Interviewer: The target is a DUF2442 domain-containing protein: MMTLIWVTKAEYVSDYKINFTFNTGEEVIVNLEQYLDDGIFLKLKKKDYFRNFKLNSWTVEWENGADFSPEFLYSLKPDKELIL

The starting antibody Fv, numbered sequentially along its heavy (HC) and light (LC) chains, is: VH: EVQLVQSGGDLVQPGGSLRLSCAVSGFTSDLRDDTWVRQAPGRGLEWVSLIDFLGQIFYADSVKGRFTISRDNSKNTLYLQMNSLRVEDTAVYYCARYDIGPSRGQDQFYWGQGTLVTVSS VL: DIQMTQSPSALSASVGDRVTITCQASQDIKGFLNWYQQKPGKAPKLLIYDASNLHTGVPSRFSGGGSGTDFTFTISSLQPEDIATYYCHQFLDYVYTFGQGTKVELK

Predicted structure:
Amino acid sequence: MMTLIWVTKAEYVSDYKINFTFNTGEEVIVNLEQYLDDGIFLKLKKKDYFRNFKLNSWTVEWENGADFSPEFLYSLKPDKELIL
Amino acid sequence: EVQLVQSGGDLVQPGGSLRLSCAVSGFTSDLRDDTWVRQAPGRGLEWVSLIDFLGQIFYADSVKGRFTISRDNSKNTLYLQMNSLRVEDTAVYYCARYDIGPSRGQDQFYWGQGTLVTVSS
Amino acid sequence: DIQMTQSPSALSASVGDRVTITCQASQDIKGFLNWYQQKPGKAPKLLIYDASNLHTGVPSRFSGGGSGTDFTFTISSLQPEDIATYYCHQFLDYVYTFGQGTKVELK
Repeated sequence: MMTLIWVTKAEYVSDYKINFTFNTGEEVIVNLEQYLDDGIFLKLKKKDYFRNFKLNSWTVEWENGADFSPEFLYSLKPDKELIL
Repeated sequence: EVQLVQSGGDLVQPGGSLRLSCAVSGFTSDLRDDTWVRQAPGRGLEWVSLIDFLGQIFYADSVKGRFTISRDNSKNTLYLQMNSLRVEDTAVYYCARYDIGPSRGQDQFYWGQGTLVTVSS
Repeated sequence: DIQMTQSPSALSASVGDRVTITCQASQDIKGFLNWYQQKPGKAPKLLIYDASNLHTGVPSRFSGGGSGTDFTFTISSLQPEDIATYYCHQFLDYVYTFGQGTKVELK
């Protein structure tokens, strides 16, 4: 039984949206805009910088050391926003 | 300043029951893992039970069917109900909270002060 | 179950010495390992999370490394306040999640 959540795939969509795939197999587009207003995340407000993330063993991270916890990203799963 | 304040430790006889409490003061996130870890005298740390951030509950094999973890979010308190206690359950019991932030660097890990449970005839 | 084998079980070192503690997992746990410090009579304190990341407020003389099955914890220059027992902790699963501990003493 596995209780740990981590990101297995992350693809830039547009603006501040990334399509995350988790180890659960679940796939969700998350809008991160509202989480960029403070501290280390401020640089991510530049869209070119935001787009330039890398996937480490767990989650997305940026060159300046910013990252998002997989559990946090998973909790943002919006059921209705995934319907295009 | 988050604090985890434990209570409920006691001396009980084998077969007895005891309920441990862990009251959390200060603000923590709604995304959290809550756990019990124990340490027998002169021994290392042993995981006992977990409620994860999704509300899933897990137990160590040594306590399954005898111990019940629960939490009351309105009182911000974690509990461990221990039934059918055995001599080998004698230990200092710690509660711990892993407070999940937006980033890994913002995660916080808090421990209670420990409470002694002694199971002896 | 994932077993964690921690070495050594105890060591003595002098102030200023480099101290190295290892943990070996019975199976691949990727980087899902934390290091804790426990001083006598106190609750454990998180030092290193996710194998190599220094937790906030922890002195820079502490470090961690490794992945997969082999992990290392290092104190670059031992201080008197570092006398404690150190534990590794895997969190890929929950059963038998801690190493046996390493007691660090001053010579």

All structures, and all judgments of whether binding rises, falls or holds, are computed rather than measured.

In the first trial, does LC L92M make the binder less sticky toward the target?

Designer: No, it is predicted to be about equally sticky. Methionine rests against target W6 just as leucine does, so the starting design remains the parent, the design that new replacements build on.

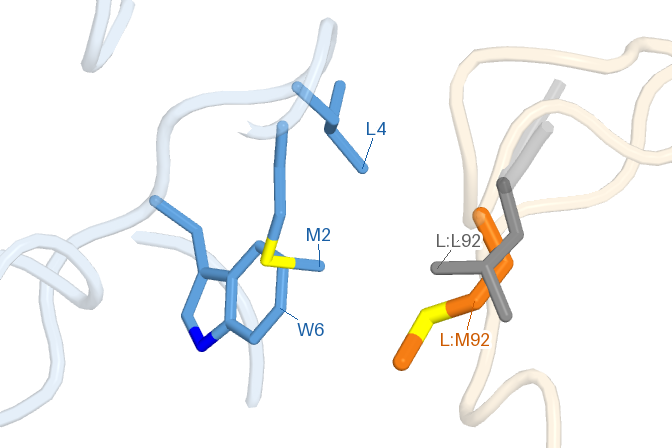
LC L92M near target M2, L4 and W6, with the old side chain gray, the new one orange and target residues blue. Only one of the repeated predictions is pictured each time, with dashes for its possible hydrogen bonds; some don't hold up in repeat predictions, and the text doesn't count them.

Interviewer: Is HC D107R likely to make the binder stickier?

Designer: Yes, likely stickier, and it becomes the parent. This CDR-H3 aspartate only grazes target S69, whereas arginine forms a salt bridge with target E71. Charge pairing plausibly helps, though the pose also shifts and some contacts disappear, including LC D50 against target W58.

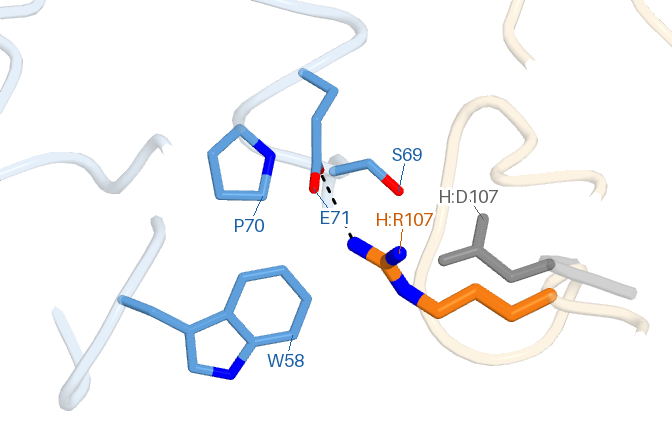
HC D107R near target W58, S69, P70 and E71.

Interviewer: Is HC R107P predicted to bind more strongly?

Designer: No, its predicted binding is weaker. Proline has no lasting contact with the target, and losing the bridge to target E71 probably costs more than LC L92 gains at target L4 and W6. Arginine stays.

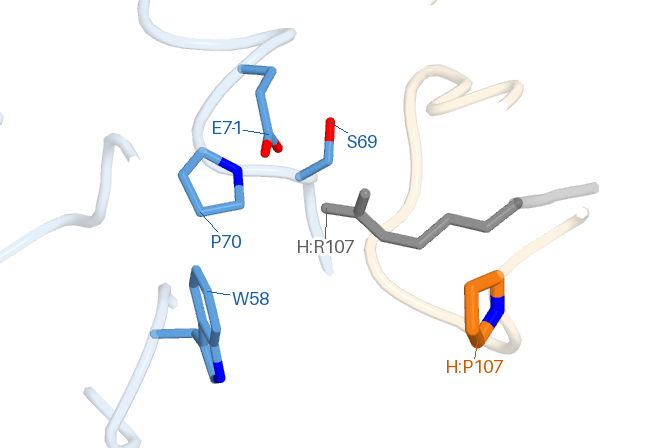
HC R107P near target W58, S69, P70 and E71.

Interviewer: With HC F58L, does the binder become less sticky?

Designer: No, it is modelled as about equally sticky. Either side chain in CDR-H2 leans on target M2, suggesting that this contact needs no aromatic ring. The parent keeps phenylalanine.

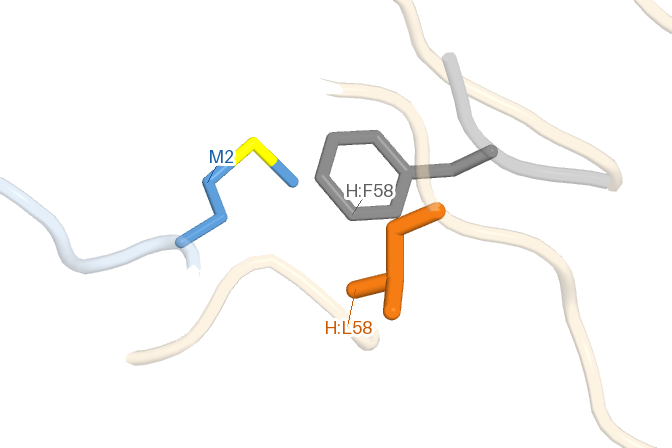
HC F58L beside target M2.

Interviewer: Is LC K30F likely to make it stickier?

Designer: No, it is expected to be less sticky. The CDR-L1 lysine lies against target W6, while phenylalanine leaves that contact and merely brushes target S57. A long, flexible chain may fit beside the tryptophan better than a rigid ring. Lysine stays.

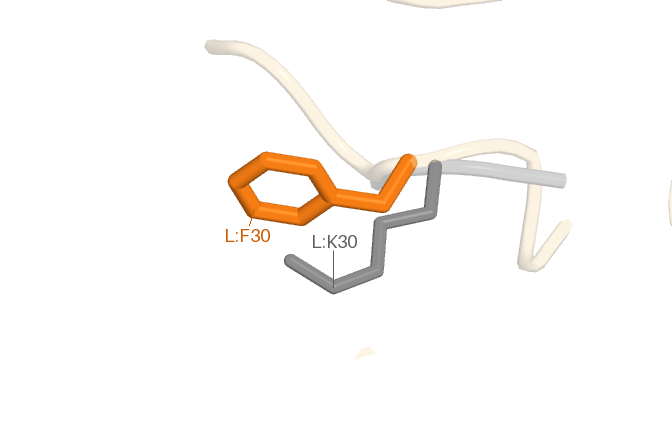
LC K30F, with the old binder laid onto the new pose and no target residue near enough to draw.

Interviewer: Is HC Q56F/P102N/R104K predicted to bind more strongly?

Designer: No, predicted binding is far weaker, so the parent stands. HC K104 keeps the backbone hydrogen bond to target D67 but loses arginine's salt bridge there and its packing against target W58. HC F56 gives up faint contacts with target M1 and M2, while HC N102 preserves proline's contacts. The losses at HC 104 may matter, but no replacement is isolated.

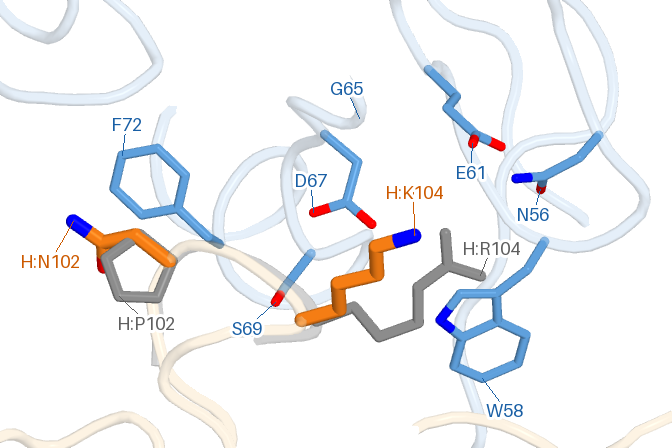
HC P102N/R104K near target W58, D67, S69 and F72.

Interviewer: Does HC Y98T/P102F/G105K leave the binder less sticky?

Designer: No, it is predicted to be stickier, and all three carry forward. HC F102 keeps the backbone bond with target S69 and extends its packing from target F72 to F41 and F68. Where glycine had no stable contact, HC K105 forms salt bridges with target E61 and D67 and a hydrogen bond to the backbone of target G65. HC 98 makes no persistent contact either way. Covering the aromatic patch and pairing with the acids could both contribute.

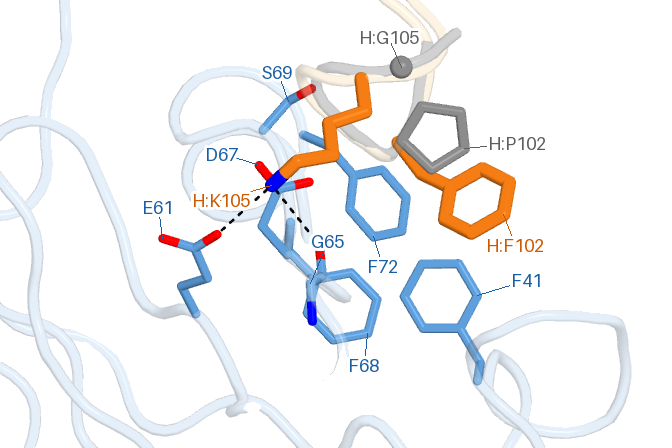
HC P102F/G105K near target F41, E61, G65, D67, F68 and F72.

Interviewer: Is HC R104V likely to make it stickier?

Designer: Yes, it is expected to be stickier, and valine joins the parent. It retains packing against target W58 and S69 and the backbone bond to target D67, while giving up target P70 and a backbone bond to target S69. HC R107 now reaches target W58, so perhaps the smaller side chain lets its neighbours settle better.

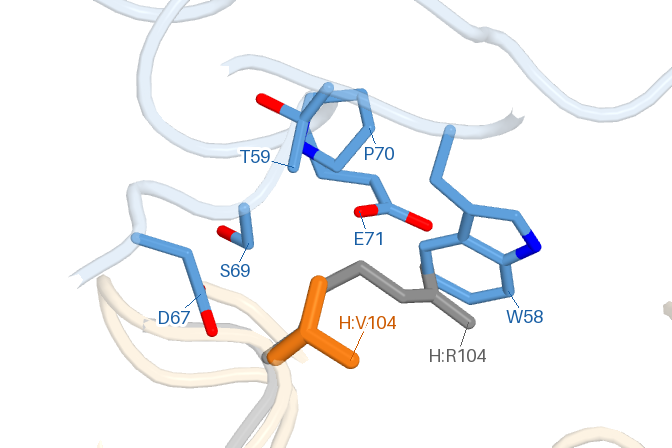
HC R104V near target W58, D67, S69 and P70.

Interviewer: On this parent, is LC L92M predicted to bind more strongly?

Designer: No, the prediction is comparable. Contact with target W6 survives, though a backbone bond with target L4 goes. Leucine stays.

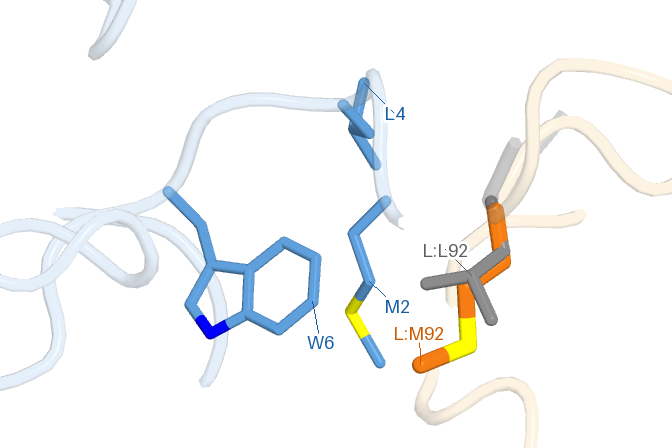
LC L92M near target M2, L4 and W6.

Interviewer: With HC F102I and LC G31P, does the binder become less sticky?

Designer: No, it is modelled as stickier, and both are kept. Isoleucine lets go of target F41 but still covers target F68 and F72 and keeps the backbone bond with target S69. Proline adds a contact with target S57 that glycine lacked, and may stiffen CDR-L1. Either replacement could account for the gain.

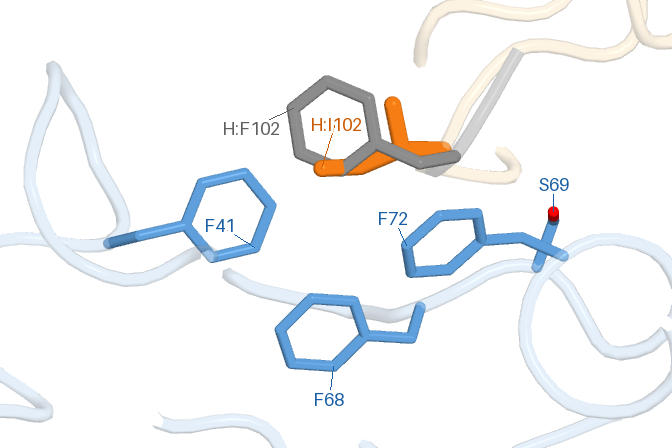
HC F102I near target F41, F68, S69 and F72.

Interviewer: Is LC K30R likely to make it stickier?

Designer: No, predicted binding is about unchanged. Arginine lies against target W6 as lysine does and adds a hydrogen bond to the backbone of target S57. The contacts don't explain why that brings no gain. The parent keeps lysine.

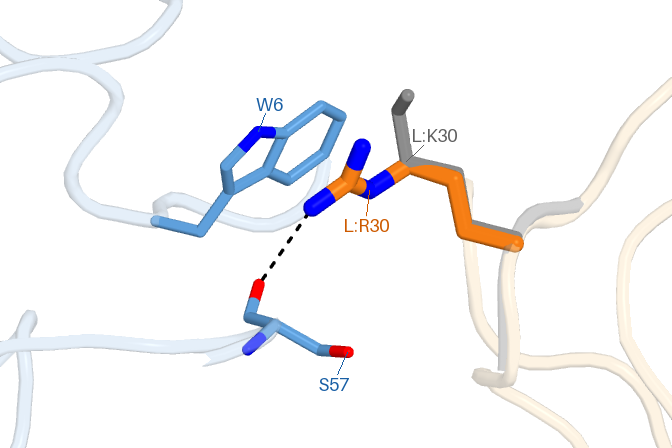
LC K30R beside target W6 and S57.

Interviewer: Is HC L54Y/K105M with LC F32Y predicted to bind more strongly?

Designer: No, it is predicted to bind far more weakly, and none is kept. Uncharged HC M105 loses the salt bridges to target E61 and D67 and the bond to target G65. LC Y32 holds target L4 and W6 but loses target W58, while HC Y54 still meets target Y74. Two LC backbone bonds to target M2 and L4 also vanish. The lost charge is a plausible cause, though not an isolated one.

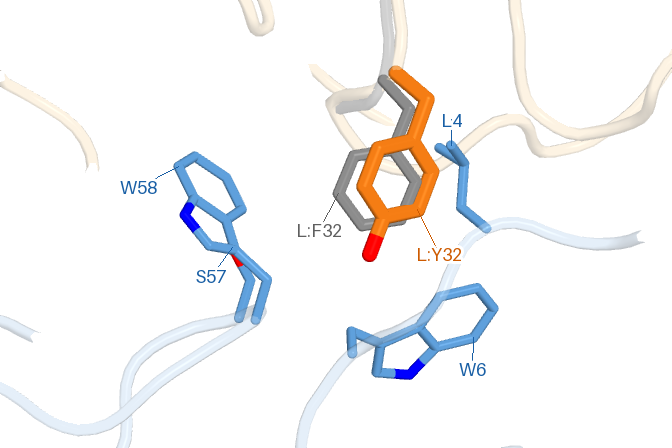
LC F32Y near target L4, W6, S57 and W58.

Interviewer: Does HC V104R with LC F91H make the binder less sticky?

Designer: Yes, less sticky in the prediction, so the parent stands. LC F91 presses against target L4 and W58, whereas histidine only skims the former. Arginine gains a salt bridge with target E71, but HC K105 loses its bridge to target D67 and HC R107 leaves target W58. Both replacements may loosen the packing around that tryptophan.

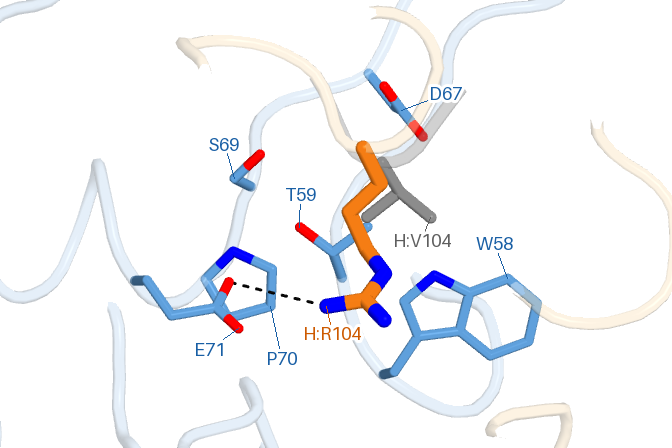
HC V104R near target W58, D67, S69 and E71.

Interviewer: Is HC V104P with LC F32L likely to make it stickier?

Designer: No, it is expected to be far less sticky, and neither is kept. Proline touches target T59 in place of valine's contacts. Lacking an amide hydrogen, it may disrupt the loop's backbone pairing: the bond to target D67 goes, as do those from HC G101 and I102 to target S69, although other bonds to that serine form. The smaller LC L32 also loses target L4, so the blame may be shared.

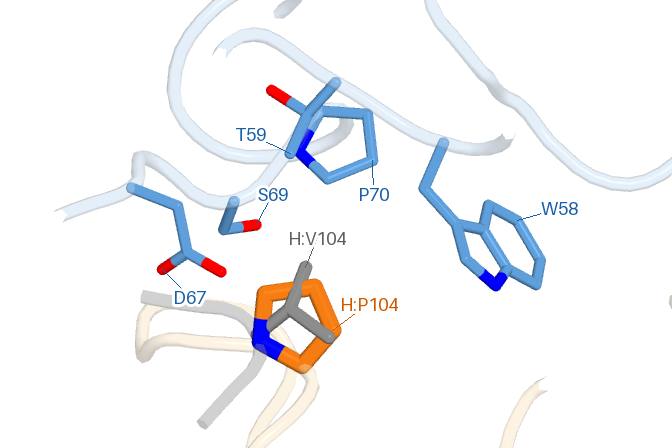
HC V104P near target W58, T59, D67 and S69.

Interviewer: Is HC V104R with LC F91H/L92M predicted to bind more strongly?

Designer: No, computed binding is weaker, and the parent stays. LC H91 and HC R107 again lack contact with target W58. This time HC K105 loses its bridge to target E61, and LC M92 drops the backbone bond with target L4. The outcome resembles the trial without methionine, which points to the other two replacements.

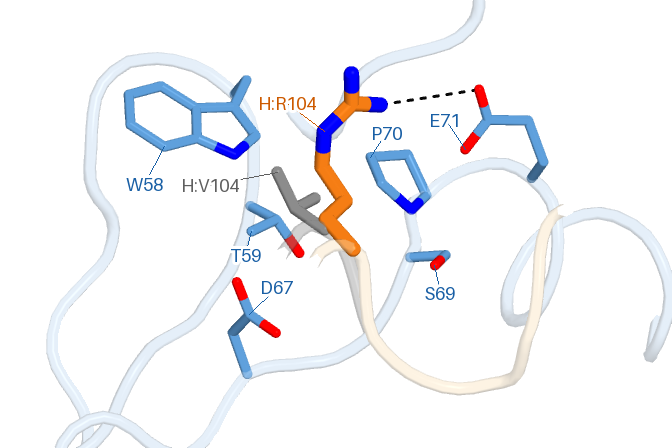
HC V104R near target W58, D67, S69 and P70.

Interviewer: With LC L92M alone, does the current parent become less sticky?

Designer: No, it is predicted to be about equally sticky. Packing against target W6 persists, while backbone bonds from LC 92 to target L4 and from LC Y94 to target M2 go, apparently at little cost. Leucine stays.

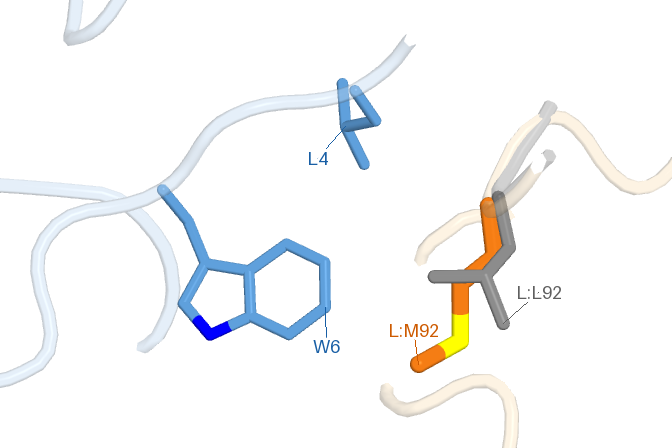
LC L92M beside target L4 and W6.

Interviewer: Is HC D33Y likely to make the binder stickier?

Designer: No, binding is expected to be about unchanged. The CDR-H1 aspartate has no stable contact, while tyrosine rests against target E71 and hydrogen-bonds to it. Why that adds nothing is unclear from the contacts. Aspartate stays.

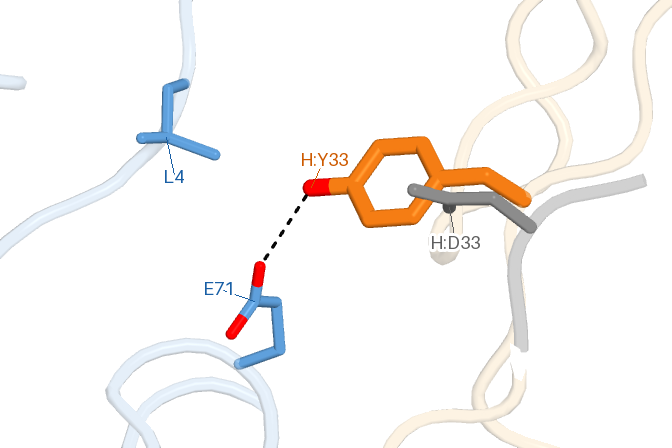
HC D33Y near target L4 and E71.

Interviewer: Which design comes out best overall?

Designer: The one carrying HC Y98T/P102I/R104V/G105K/D107R and LC G31P. It is predicted to bind far better than the start, with a confidently modelled interface. Its sequence is: VH: EVQLVQSGGDLVQPGGSLRLSCAVSGFTSDLRDDTWVRQAPGRGLEWVSLIDFLGQIFYADSVKGRFTISRDNSKNTLYLQMNSLRVEDTAVYYCARTDIGISVKQRQFYWGQGTLVTVSS VL: DIQMTQSPSALSASVGDRVTITCQASQDIKPFLNWYQQKPGKAPKLLIYDASNLHTGVPSRFSGGGSGTDFTFTISSLQPEDIATYYCHQFLDYVYTFGQGTKVELK

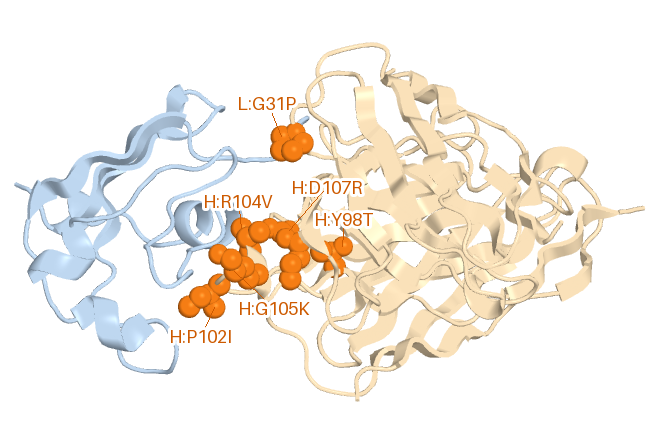
The whole final complex, with the target pale blue, the binder pale orange and side chains that differ from the start as orange spheres.

Interviewer: What does this target want from a binder?

Designer: The predictions favor a CDR-H3 whose backbone bonds to target D67 and S69, with positive charges facing the target's acids: HC R107 at target E71 and, on evidence from combined replacements, HC K105 at target E61 and D67. They favor branched hydrophobic side chains at HC 102, against target F68 and F72, and at HC 104, against target W58.

On the light chain, they favor keeping LC F32 and F91 around target L4 and W58, lysine or arginine at LC 30 beside target W6, and possibly proline at LC 31. HC 58 and LC 92 each tolerate another hydrophobic residue.

They disfavor proline at HC 107, phenylalanine at LC 30, and combinations that remove the charge at HC 105, break the CDR-H3 backbone bonds or thin the packing around target W58.